Biochemist: The target is a TusE/DsrC/DsvC family sulfur relay protein from Actinomycetes, with this sequence: MPTNTLNGRSFDVDDEGFFTVRDQWSEELAHDLAALIGVELDEEHLAPLLFMRKDAGEEGNTPTLRRMQTVGGFEVRDLYRLYPGKPAKKMAWLAGLPKPVGCV

The starting design is a 65-residue minibinder: SPEEQEKMIKVSERILELLDEMAELGVKEEEIDKYDVGFAGDDEEKKKLLEKLEKIHEELVKANN

Predicted starting complex, target first:
């Protein structure tokens, strides 16, 4: 089971770098992870991550896009603007959630 | 490319529209959730999903007339 260390914080991940232990995540760690991919987690970037963690809970997976819109109020266009390319993968990774179902 | 991203945003928006219309037509949320893999899927999977959903939606509209 791989363990990563970033700025003195250790966290357990799978082979692709996604968290395997949910409570090792923190907003401070998320900011450091975001910096690795060139993202600054202002309030607009952080909001969908916090929603995803709340919606997934301790054992669930990344919410569906439909839940992000209907429950979270996040529009597809905004998510692509905030997280270009592969927003689902980037957001799950930064939110300390497992790799999204169907993600390659 | 910005052009491909814009195209994929529109594909995703249309998928969401179709899923919402299916819910309005009585499709249960458990069934709808099976189709909402497009959030994480690659571009080709999303395009194939859109084509499939257009056909399913078309049949549902006919059945509800």
């Amino acid at each position: 089971m791989p363990t990563n260390t970033l700025n003195g914080r250790s966290f357990d991940v799978d082979d692709e770098g996604f968290f395997t232990v949910r409570d090792q995540w923190s907003e401070e760690l998320a900011h450091d992870l975001a910096a690795l991919i060139g993202v600054e987690l202002d309030e607009e970037h952080l909001a969908p991550l916090l929603f995803m963690r709340k919606d997934a809970g301790e054992e669930g997976n990344t919410p569906t896009l439909r839940r992000m819109q209907t429950v979270g109020g996040f529009e597809v266009r905004d998510l692509y603007r905030l997280y270009p390319g592969k927003p689902a993968k980037k957001m799950a990774w930064l939110a300390g959630l497992p790799k999204p179902v169907g993600c390659v | 490319s910005p052009e491909e991203q814009e195209k994929m945003i529109k594909v995703s928006e249309r998928i969401l529209e179709l899923l919402d219309e299916m819910a309005e037509l009585g499709v249960k949320e458990e069934e709808i959730d099976k189709y909402d893999v497009g959030f994480a899927g690659d571009d080709e999977e999303k395009k194939k999903l859109l084509e499939k959903l257009e056909k399913i939606h078309e049949e549902l509209v006919k059945a509800n007339n």

What does the site look like?

Structural biologist: Its helical part includes target residues Leu65, Arg66, Val76, Arg77, Tyr80, Ala88 and Met91. Target loops add Thr64, Pro84 to Lys86, and Pro100 to Val104. All the structures and outcomes here are computed rather than measured, with each effect drawn from a comparison of predicted interfaces.

Biochemist: Let's call the best design at each point the parent. Binder Glu24, in helix 1, has no lasting contact with the target. Would you estimate that E24K improves, impairs or maintains binding?

Structural biologist: It is predicted to improve binding, so this variant becomes the parent. Lys24 makes no lasting contact either, and binder Asp20 loses its salt bridge to target Arg66. The contacts don't explain the gain.

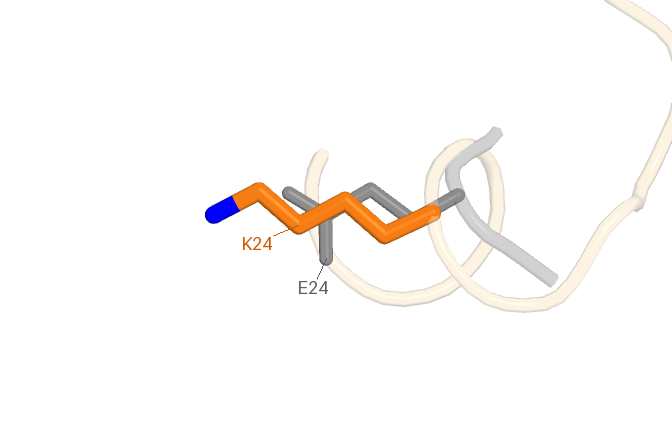
E24K, with the old side chain gray and the new one orange; target residues, blue in the close-ups, are too distant to appear here. Only one of the repeated predictions is pictured each time, with dashes for its possible hydrogen bonds; only those that persist from model to model count as bonds in the text.

Biochemist: Binder Glu6, in helix 1, forms a salt bridge with target Arg77. After E6W, how well does the design bind?

Structural biologist: Far less well than the parent, according to the prediction. Trp6 finds no stable contact, so the substitution seems to give up a charge pair and get nothing back from the large ring.

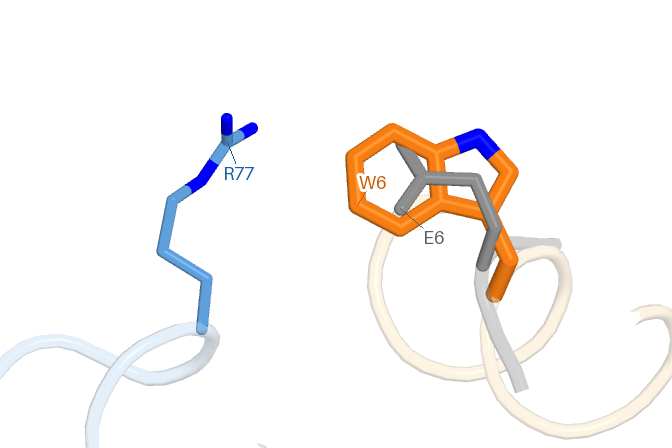
E6W beside target Arg77.

Biochemist: Val37, in the binder's loop, only grazes target Gly102. What is your best estimate: does V37F strengthen, weaken or preserve binding?

Structural biologist: It weakens it, by this estimate. Phe37 does pack against target Leu65, so the contacts give no clear reason for the loss. An added hydrophobic contact need not make a better interface.

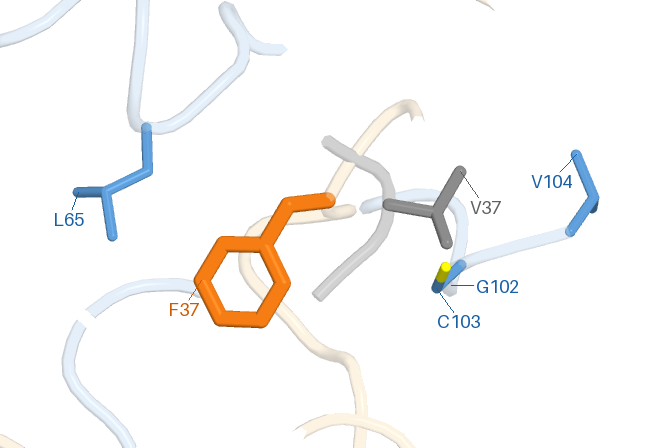
V37F with target Leu65, Gly102, Cys103 and Val104.

Biochemist: Binder Leu16, in helix 1, rests against target Leu65 and Arg66. Is the L16V variant a stronger binder than the parent?

Structural biologist: No, it is predicted to be weaker. Val16 keeps both neighbours, and binder Asp20 regains its bridge to target Arg66, but binder Ala40 loses target Pro100. Valine is shorter and less suited to a helix, so it may fill this space less well.

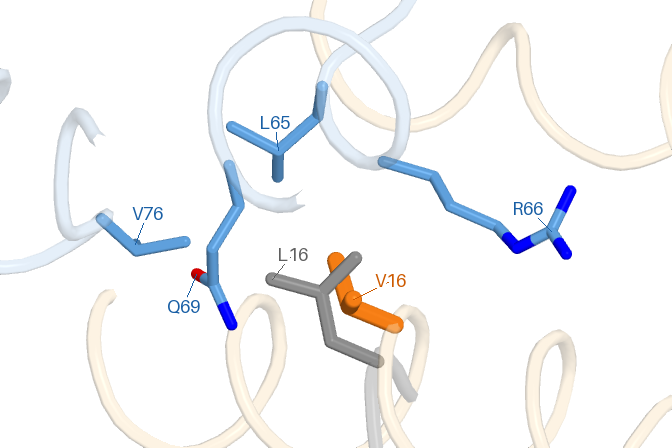
L16V among target Leu65, Arg66, Gln69 and Val76.

Biochemist: Binder Lys10, also in helix 1, has no regular partner on the target. Is K10W neutral for binding?

Structural biologist: No, its computed effect is detrimental. Trp10 has no partner either, while binder Glu13 loses its salt bridge to target Arg77. The cost may be indirect, through disturbing that glutamate a helical turn away.

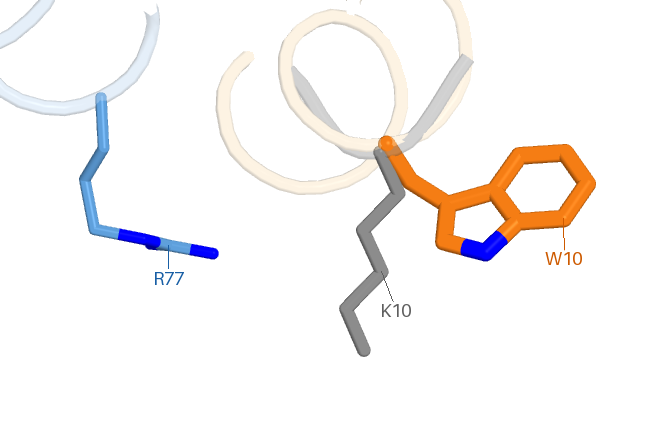
K10W with target Arg77.

Biochemist: In helix 2, binder Glu29 makes a salt bridge with target Arg66. Do you expect E29Y to improve, impair or maintain binding?

Structural biologist: It is expected to impair it greatly. Tyr29 only brushes that arginine, and a neutral ring probably cannot replace the attraction between a carboxylate and the positive guanidinium group.

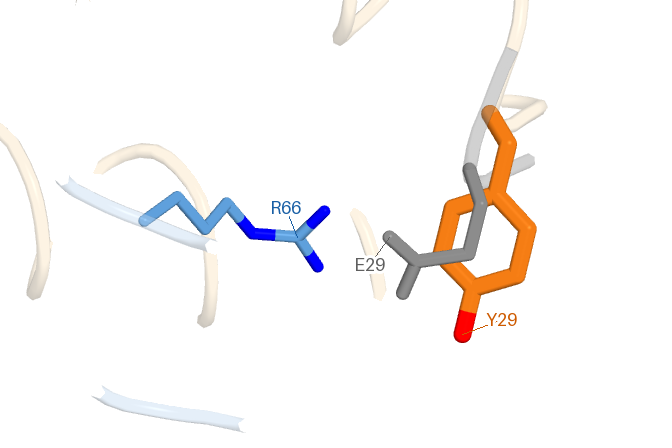
E29Y beside target Arg66.

Biochemist: In the binder's helix 1, Ile9 lies against target Arg77 and Tyr80, and Glu13 touches target Val76 and pairs with Arg77. Binder Asp33, in helix 2, has no lasting contact. The binder's loop residue Asp36 sits against target Thr64, hydrogen bonding to it and to the Arg66 backbone. How well does I9T+E13S+D33A+D36N bind?

Structural biologist: Much less well, as modelled, and the binder can no longer be placed reliably. Losing hydrophobic bulk and several negative charges at an arginine-bearing site is a plausible cause, but no single substitution can be blamed.

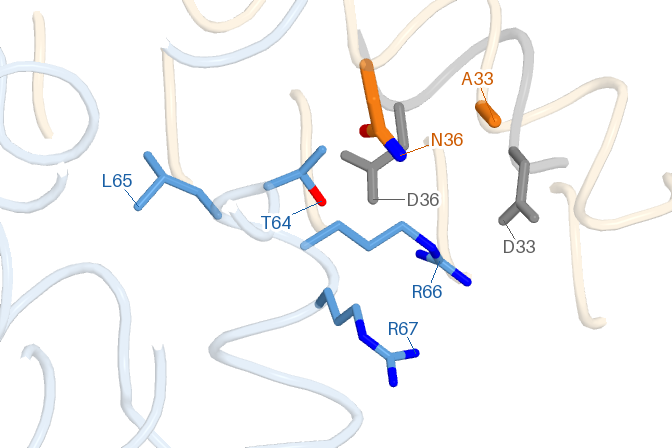
D36N and D33A with target Thr64, Leu65, Arg66 and Arg67.

Biochemist: Back to binder Glu29 and its bridge to target Arg66. Would E29R strengthen, weaken or preserve binding?

Structural biologist: It weakens it sharply, by this estimate. Arg29 holds no contact with the target and would presumably be repelled by the arginine there. Together with E29Y, this suggests that the negative charge is what matters.

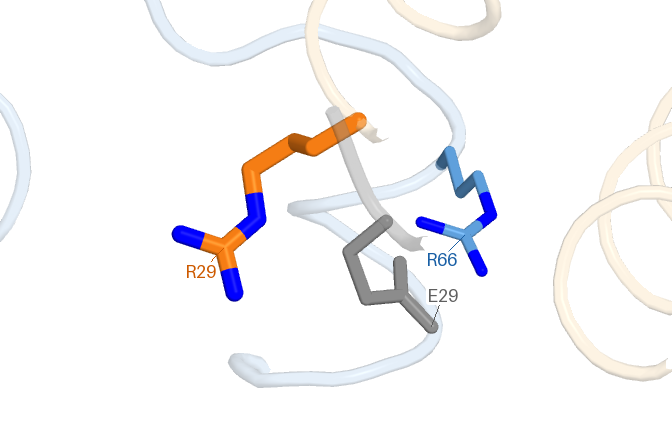
E29R beside target Arg66.

Biochemist: Binder Asp36 hydrogen bonds to target Thr64 and the Arg66 backbone. Does D36L alone make a stronger binder than the parent?

Structural biologist: No, a far weaker one in the prediction. Leu36 touches both residues, but its side chain cannot hydrogen bond. Binder Leu16 trades target Leu65 for Val76, binder Phe39 loses target Ala88 and Met91, and binder Ser12 gains a hydrogen bond to target Tyr80. I infer that the aspartate holds the loop in place and helps seat the nearby hydrophobic side chains.

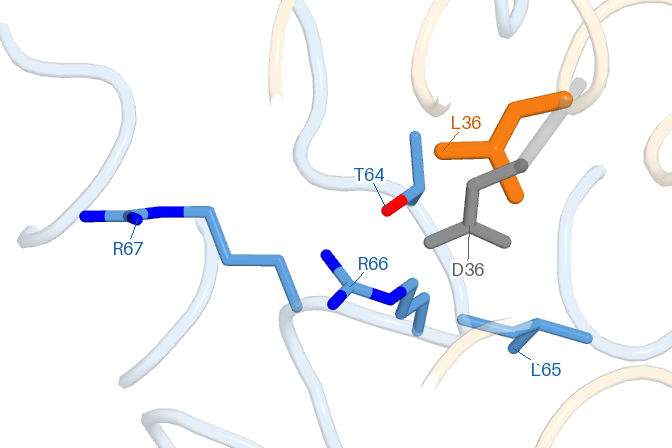
D36L with target Thr64, Leu65, Arg66 and Arg67.

Biochemist: In helix 1, binder Ile9 contacts target Arg77 and Tyr80, and binder Asp20 just reaches target Arg66. In the loop, binder Phe39 nestles among target Thr62, Leu65, Met68, Ala88 and Met91, and binder Ala40 meets target Pro100. Is I9Y+D20P+F39D+A40L neutral?

Structural biologist: No, it is predicted to be highly detrimental, with no dependable arrangement of the complex. Aspartate puts a charge into a largely hydrophobic patch, and proline can disrupt a helix. Either could contribute, as could the two larger side chains.

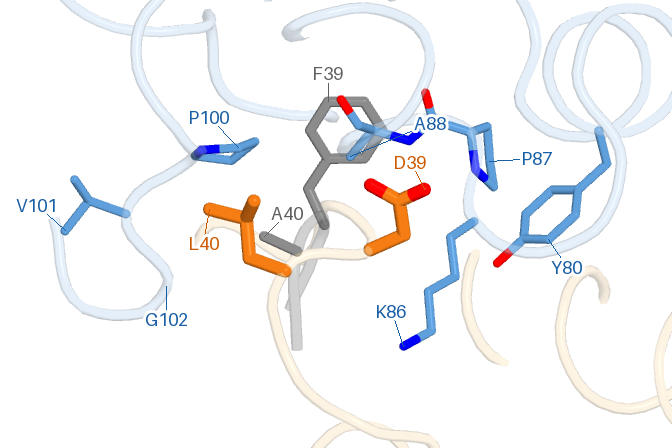
F39D and A40L, laid onto the parent's pose, with target Tyr80, Lys86 to Ala88, and Pro100 to Gly102.

Biochemist: Take binder Leu16 again, against target Leu65 and Arg66. Does L16D improve, impair or maintain binding?

Structural biologist: It is expected to impair it severely, and the binder's position becomes uncertain. Burying a carboxylate beside the target's leucine is probably costly, even with an arginine nearby. Given the milder loss with valine, both hydrophobicity and shape seem to count.

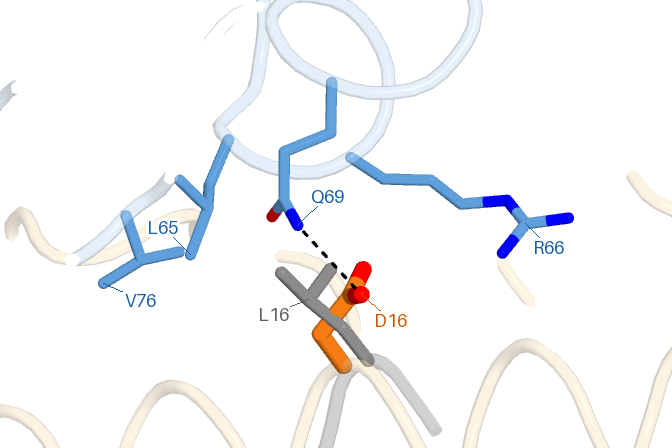
L16D among target Leu65, Arg66, Gln69 and Val76.

Biochemist: Binder Glu6 pairs with target Arg77. How well does the design bind after E6Q?

Structural biologist: Less well than before, as computed. Gln6 makes only glancing contact with that arginine. Glutamine keeps roughly the same shape without the charge, which points to the salt bridge as the useful feature, though the loss is smaller than with tryptophan.

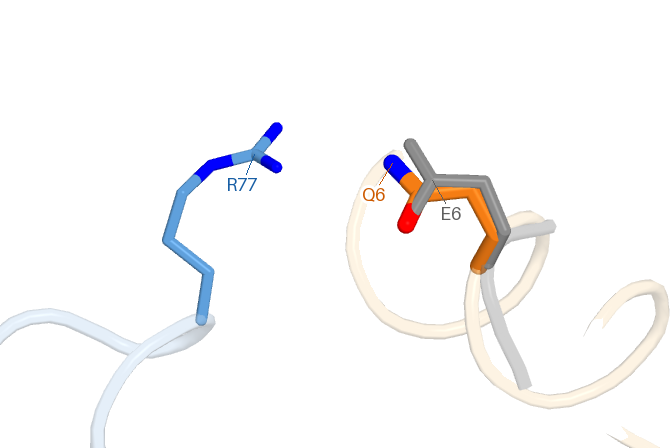
E6Q beside target Arg77.

Biochemist: Binder Glu13 also pairs with target Arg77, and leans on Val76. Does E13P strengthen, weaken or preserve binding?

Structural biologist: It weakens it greatly, by this estimate, and no trustworthy binding position emerges. Proline removes both the charge and a backbone hydrogen bond donor in the middle of helix 1, and either loss could be responsible.

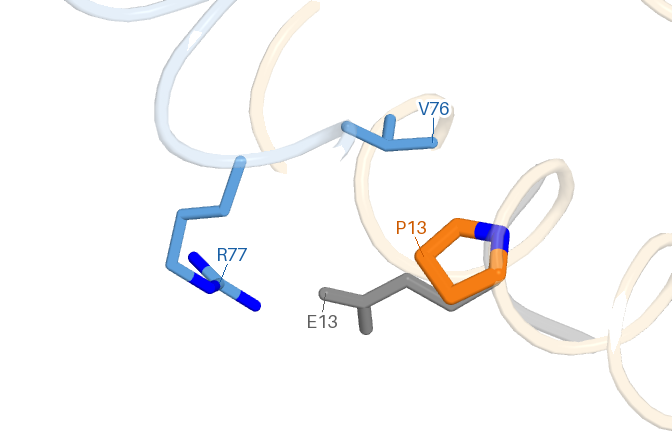
E13P, laid onto the parent's pose, with target Val76 and Arg77.

Biochemist: Binder Leu16 contacts target Leu65 and Arg66, and its helix neighbour Leu19 skims that arginine. Binder Asp36 hydrogen bonds to target Thr64 and Arg66, and binder Val37 grazes target Gly102. Is L16W+L19G+D36T+V37T stronger than the parent?

Structural biologist: No, it is modelled as far weaker, with a placement too uncertain to read contacts from. Positions 16 and 36 are both sensitive to single substitutions, making them reasonable suspects, but glycine could also loosen the helix.

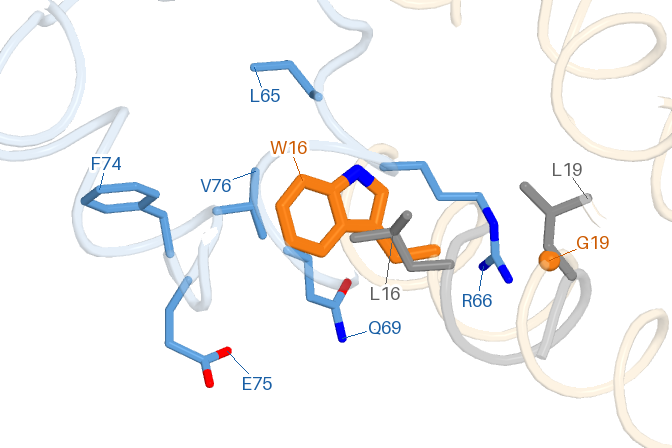
L16W and L19G with target Leu65, Arg66, Gln69 and Phe74 to Val76.

Biochemist: Binder Gln5, early in helix 1, lies against target Tyr80 and hydrogen bonds to the backbone of target Gly85. Is Q5D a neutral change?

Structural biologist: No, it is predicted to be beneficial, and it joins E24K in the parent. Asp5 keeps both interactions, so the contacts alone don't account for the gain. Perhaps the shorter, charged side chain makes the backbone hydrogen bond with less loss of freedom.

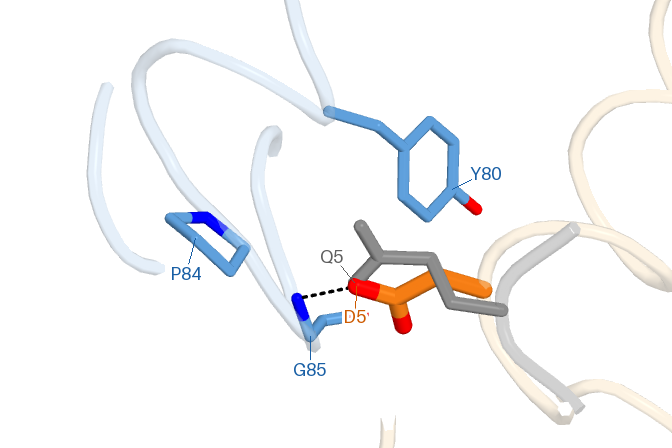
Q5D with target Tyr80, Pro84 and Gly85.

Biochemist: In this parent, binder Ser12 and Glu13 touch target Val76 from helix 1, and Glu13 bridges to target Arg77. In the loop, binder Ala40 meets target Pro100 and Cys103, and binder Asp42 meets target Val104. Does S12D+E13K+A40L+D42I improve, impair or maintain binding?

Structural biologist: The prediction is that it impairs binding. Binder Asp12 contacts target Leu65 and Val76 and hydrogen bonds to Tyr80, and binder Ile9 gains target Val76. But binder Lys13 brings a positive charge close to target Arg77, Leu40 rests on target Gly102 instead, and Ile42 has no stable partner. Repulsion and lost loop contacts may outweigh the gains, though the effects can't be separated.

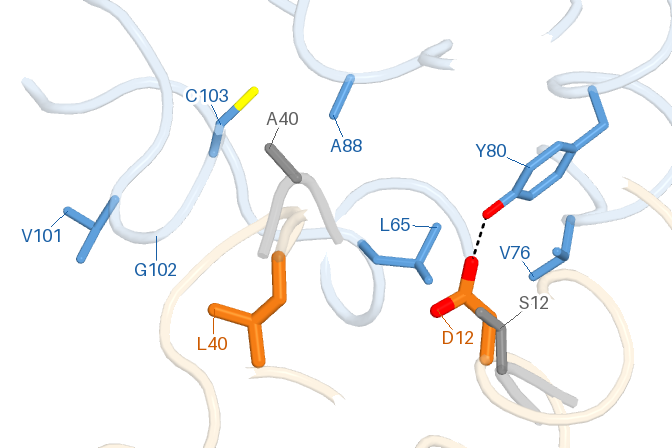
A40L and S12D with target Leu65, Val76, Tyr80, Ala88 and Val101 to Cys103.

Biochemist: Binder Glu6 pairs with target Arg77, and binder Leu19 now rests on target Arg66. In the binder's loop, Asp36 touches that arginine and hydrogen bonds to target Thr64, while Gly41 brushes target Gly102. How well does E6L+L19I+D36R+G41P bind?

Structural biologist: Far less well than the parent, as predicted, and without a credible docked position. It removes acidic side chains that appear important individually and introduces a positive charge near target Arg66. That may be enough, although the isoleucine and proline could contribute too.

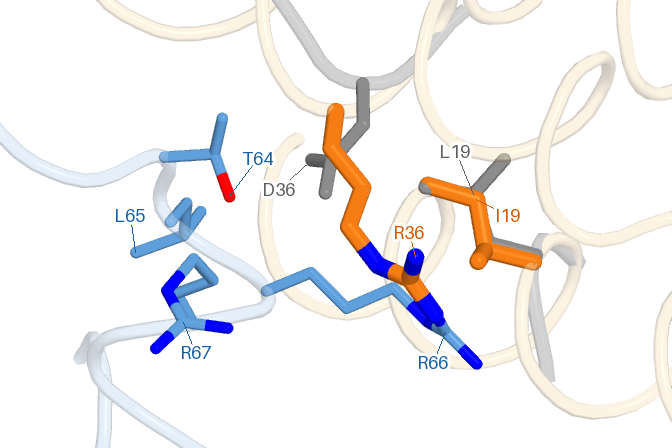
D36R and L19I, laid onto the parent's pose, with target Thr64 to Arg67.

Biochemist: Binder Asp5 contacts target Tyr80 and hydrogen bonds to the Gly85 backbone. What is your estimate for D5F: stronger, weaker or unchanged?

Structural biologist: Much weaker, by this estimate. Phe5 still lies against the tyrosine, but the hydrogen bond is gone. Binder Ser12 also loses target Val76, and binder Ala40 loses target Pro100. The polar link that glutamine and aspartate both provide probably helps align the binder.

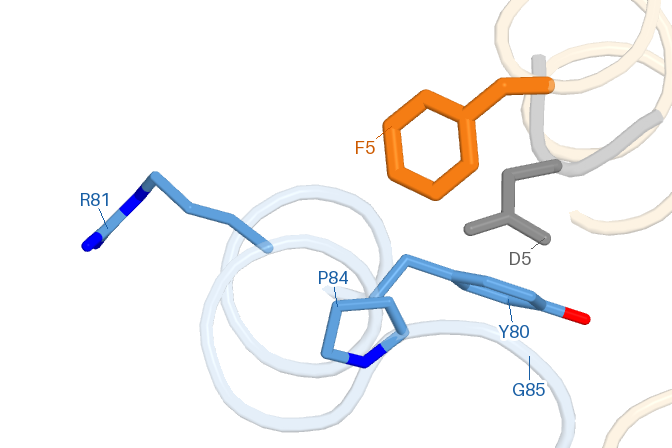
D5F with target Tyr80, Arg81, Pro84 and Gly85.

Biochemist: Binder Ile9 sits against target Arg77 and Tyr80, and binder Asp42 against target Val104. In the binder's helix 3, Lys46 hardly reaches target Tyr80, and Glu51 has no lasting contact. Is I9V+D42S+K46I+E51K a stronger binder than the parent?

Structural biologist: Yes, it is predicted to be stronger, and it becomes the parent. Val9 keeps the isoleucine's partners, Ser42 lightly touches target Lys86, and neither Ile46 nor Lys51 steadily engages the target. The contacts offer no clear explanation, and none of these substitutions can be credited alone.

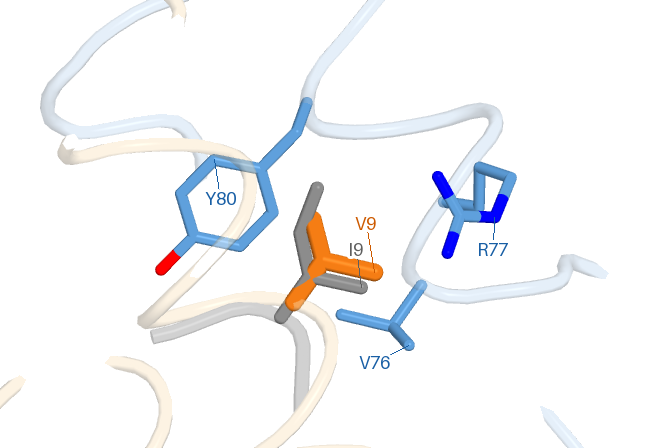
I9V with target Val76, Arg77 and Tyr80.

Biochemist: Which design is best overall?

Structural biologist: The one carrying Q5D+I9V+E24K+D42S+K46I+E51K. Its predicted binding is far better than the starting design's, and its interface is modelled with confidence. Its sequence is: SPEEDEKMVKVSERILELLDEMAKLGVKEEEIDKYDVGFAGSDEEIKKLLKKLEKIHEELVKANN

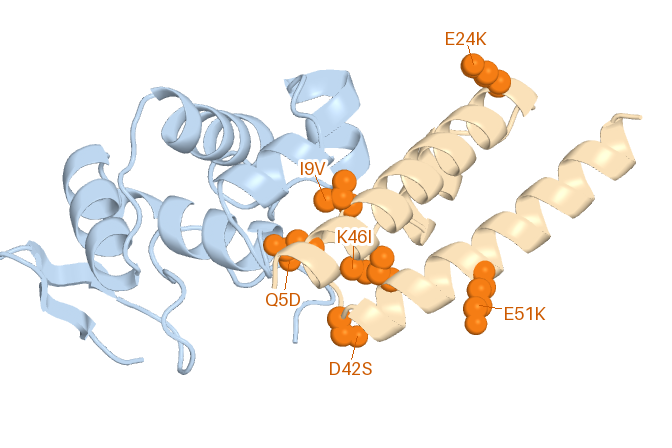
The whole final complex, with the target pale blue, the binder pale orange, and side chains that differ from the start as orange spheres.

Biochemist: So what does this target want from a binder?

Structural biologist: The predictions favor acidic side chains facing its arginines: binder Glu6 and Glu13 at target Arg77, and binder Glu29 at target Arg66. They also favor short hydrogen bond acceptors, with binder Asp5 at the backbone of target Gly85, and binder Asp36 at target Thr64 and the Arg66 backbone.

Alongside these, they favor hydrophobic packing, most clearly binder Leu16 against target Leu65 and Arg66. The best design also sets Val9 against target Arg77 and Tyr80, Phe39 against target Leu65, Pro87, Ala88 and Met91, and Ala40 against target Pro100 and Cys103, though those binder positions change only in combinations.

They disfavor removing or reversing the charges that face the arginines, trading the hydrogen bonds at binder positions 5 and 36 for hydrophobic bulk, shortening Leu16 or making it acidic, and putting proline in the middle of helix 1. Large aromatic side chains at binder positions 5, 6, 10, 29 and 37 all lower predicted binding, even where the ring finds something to touch.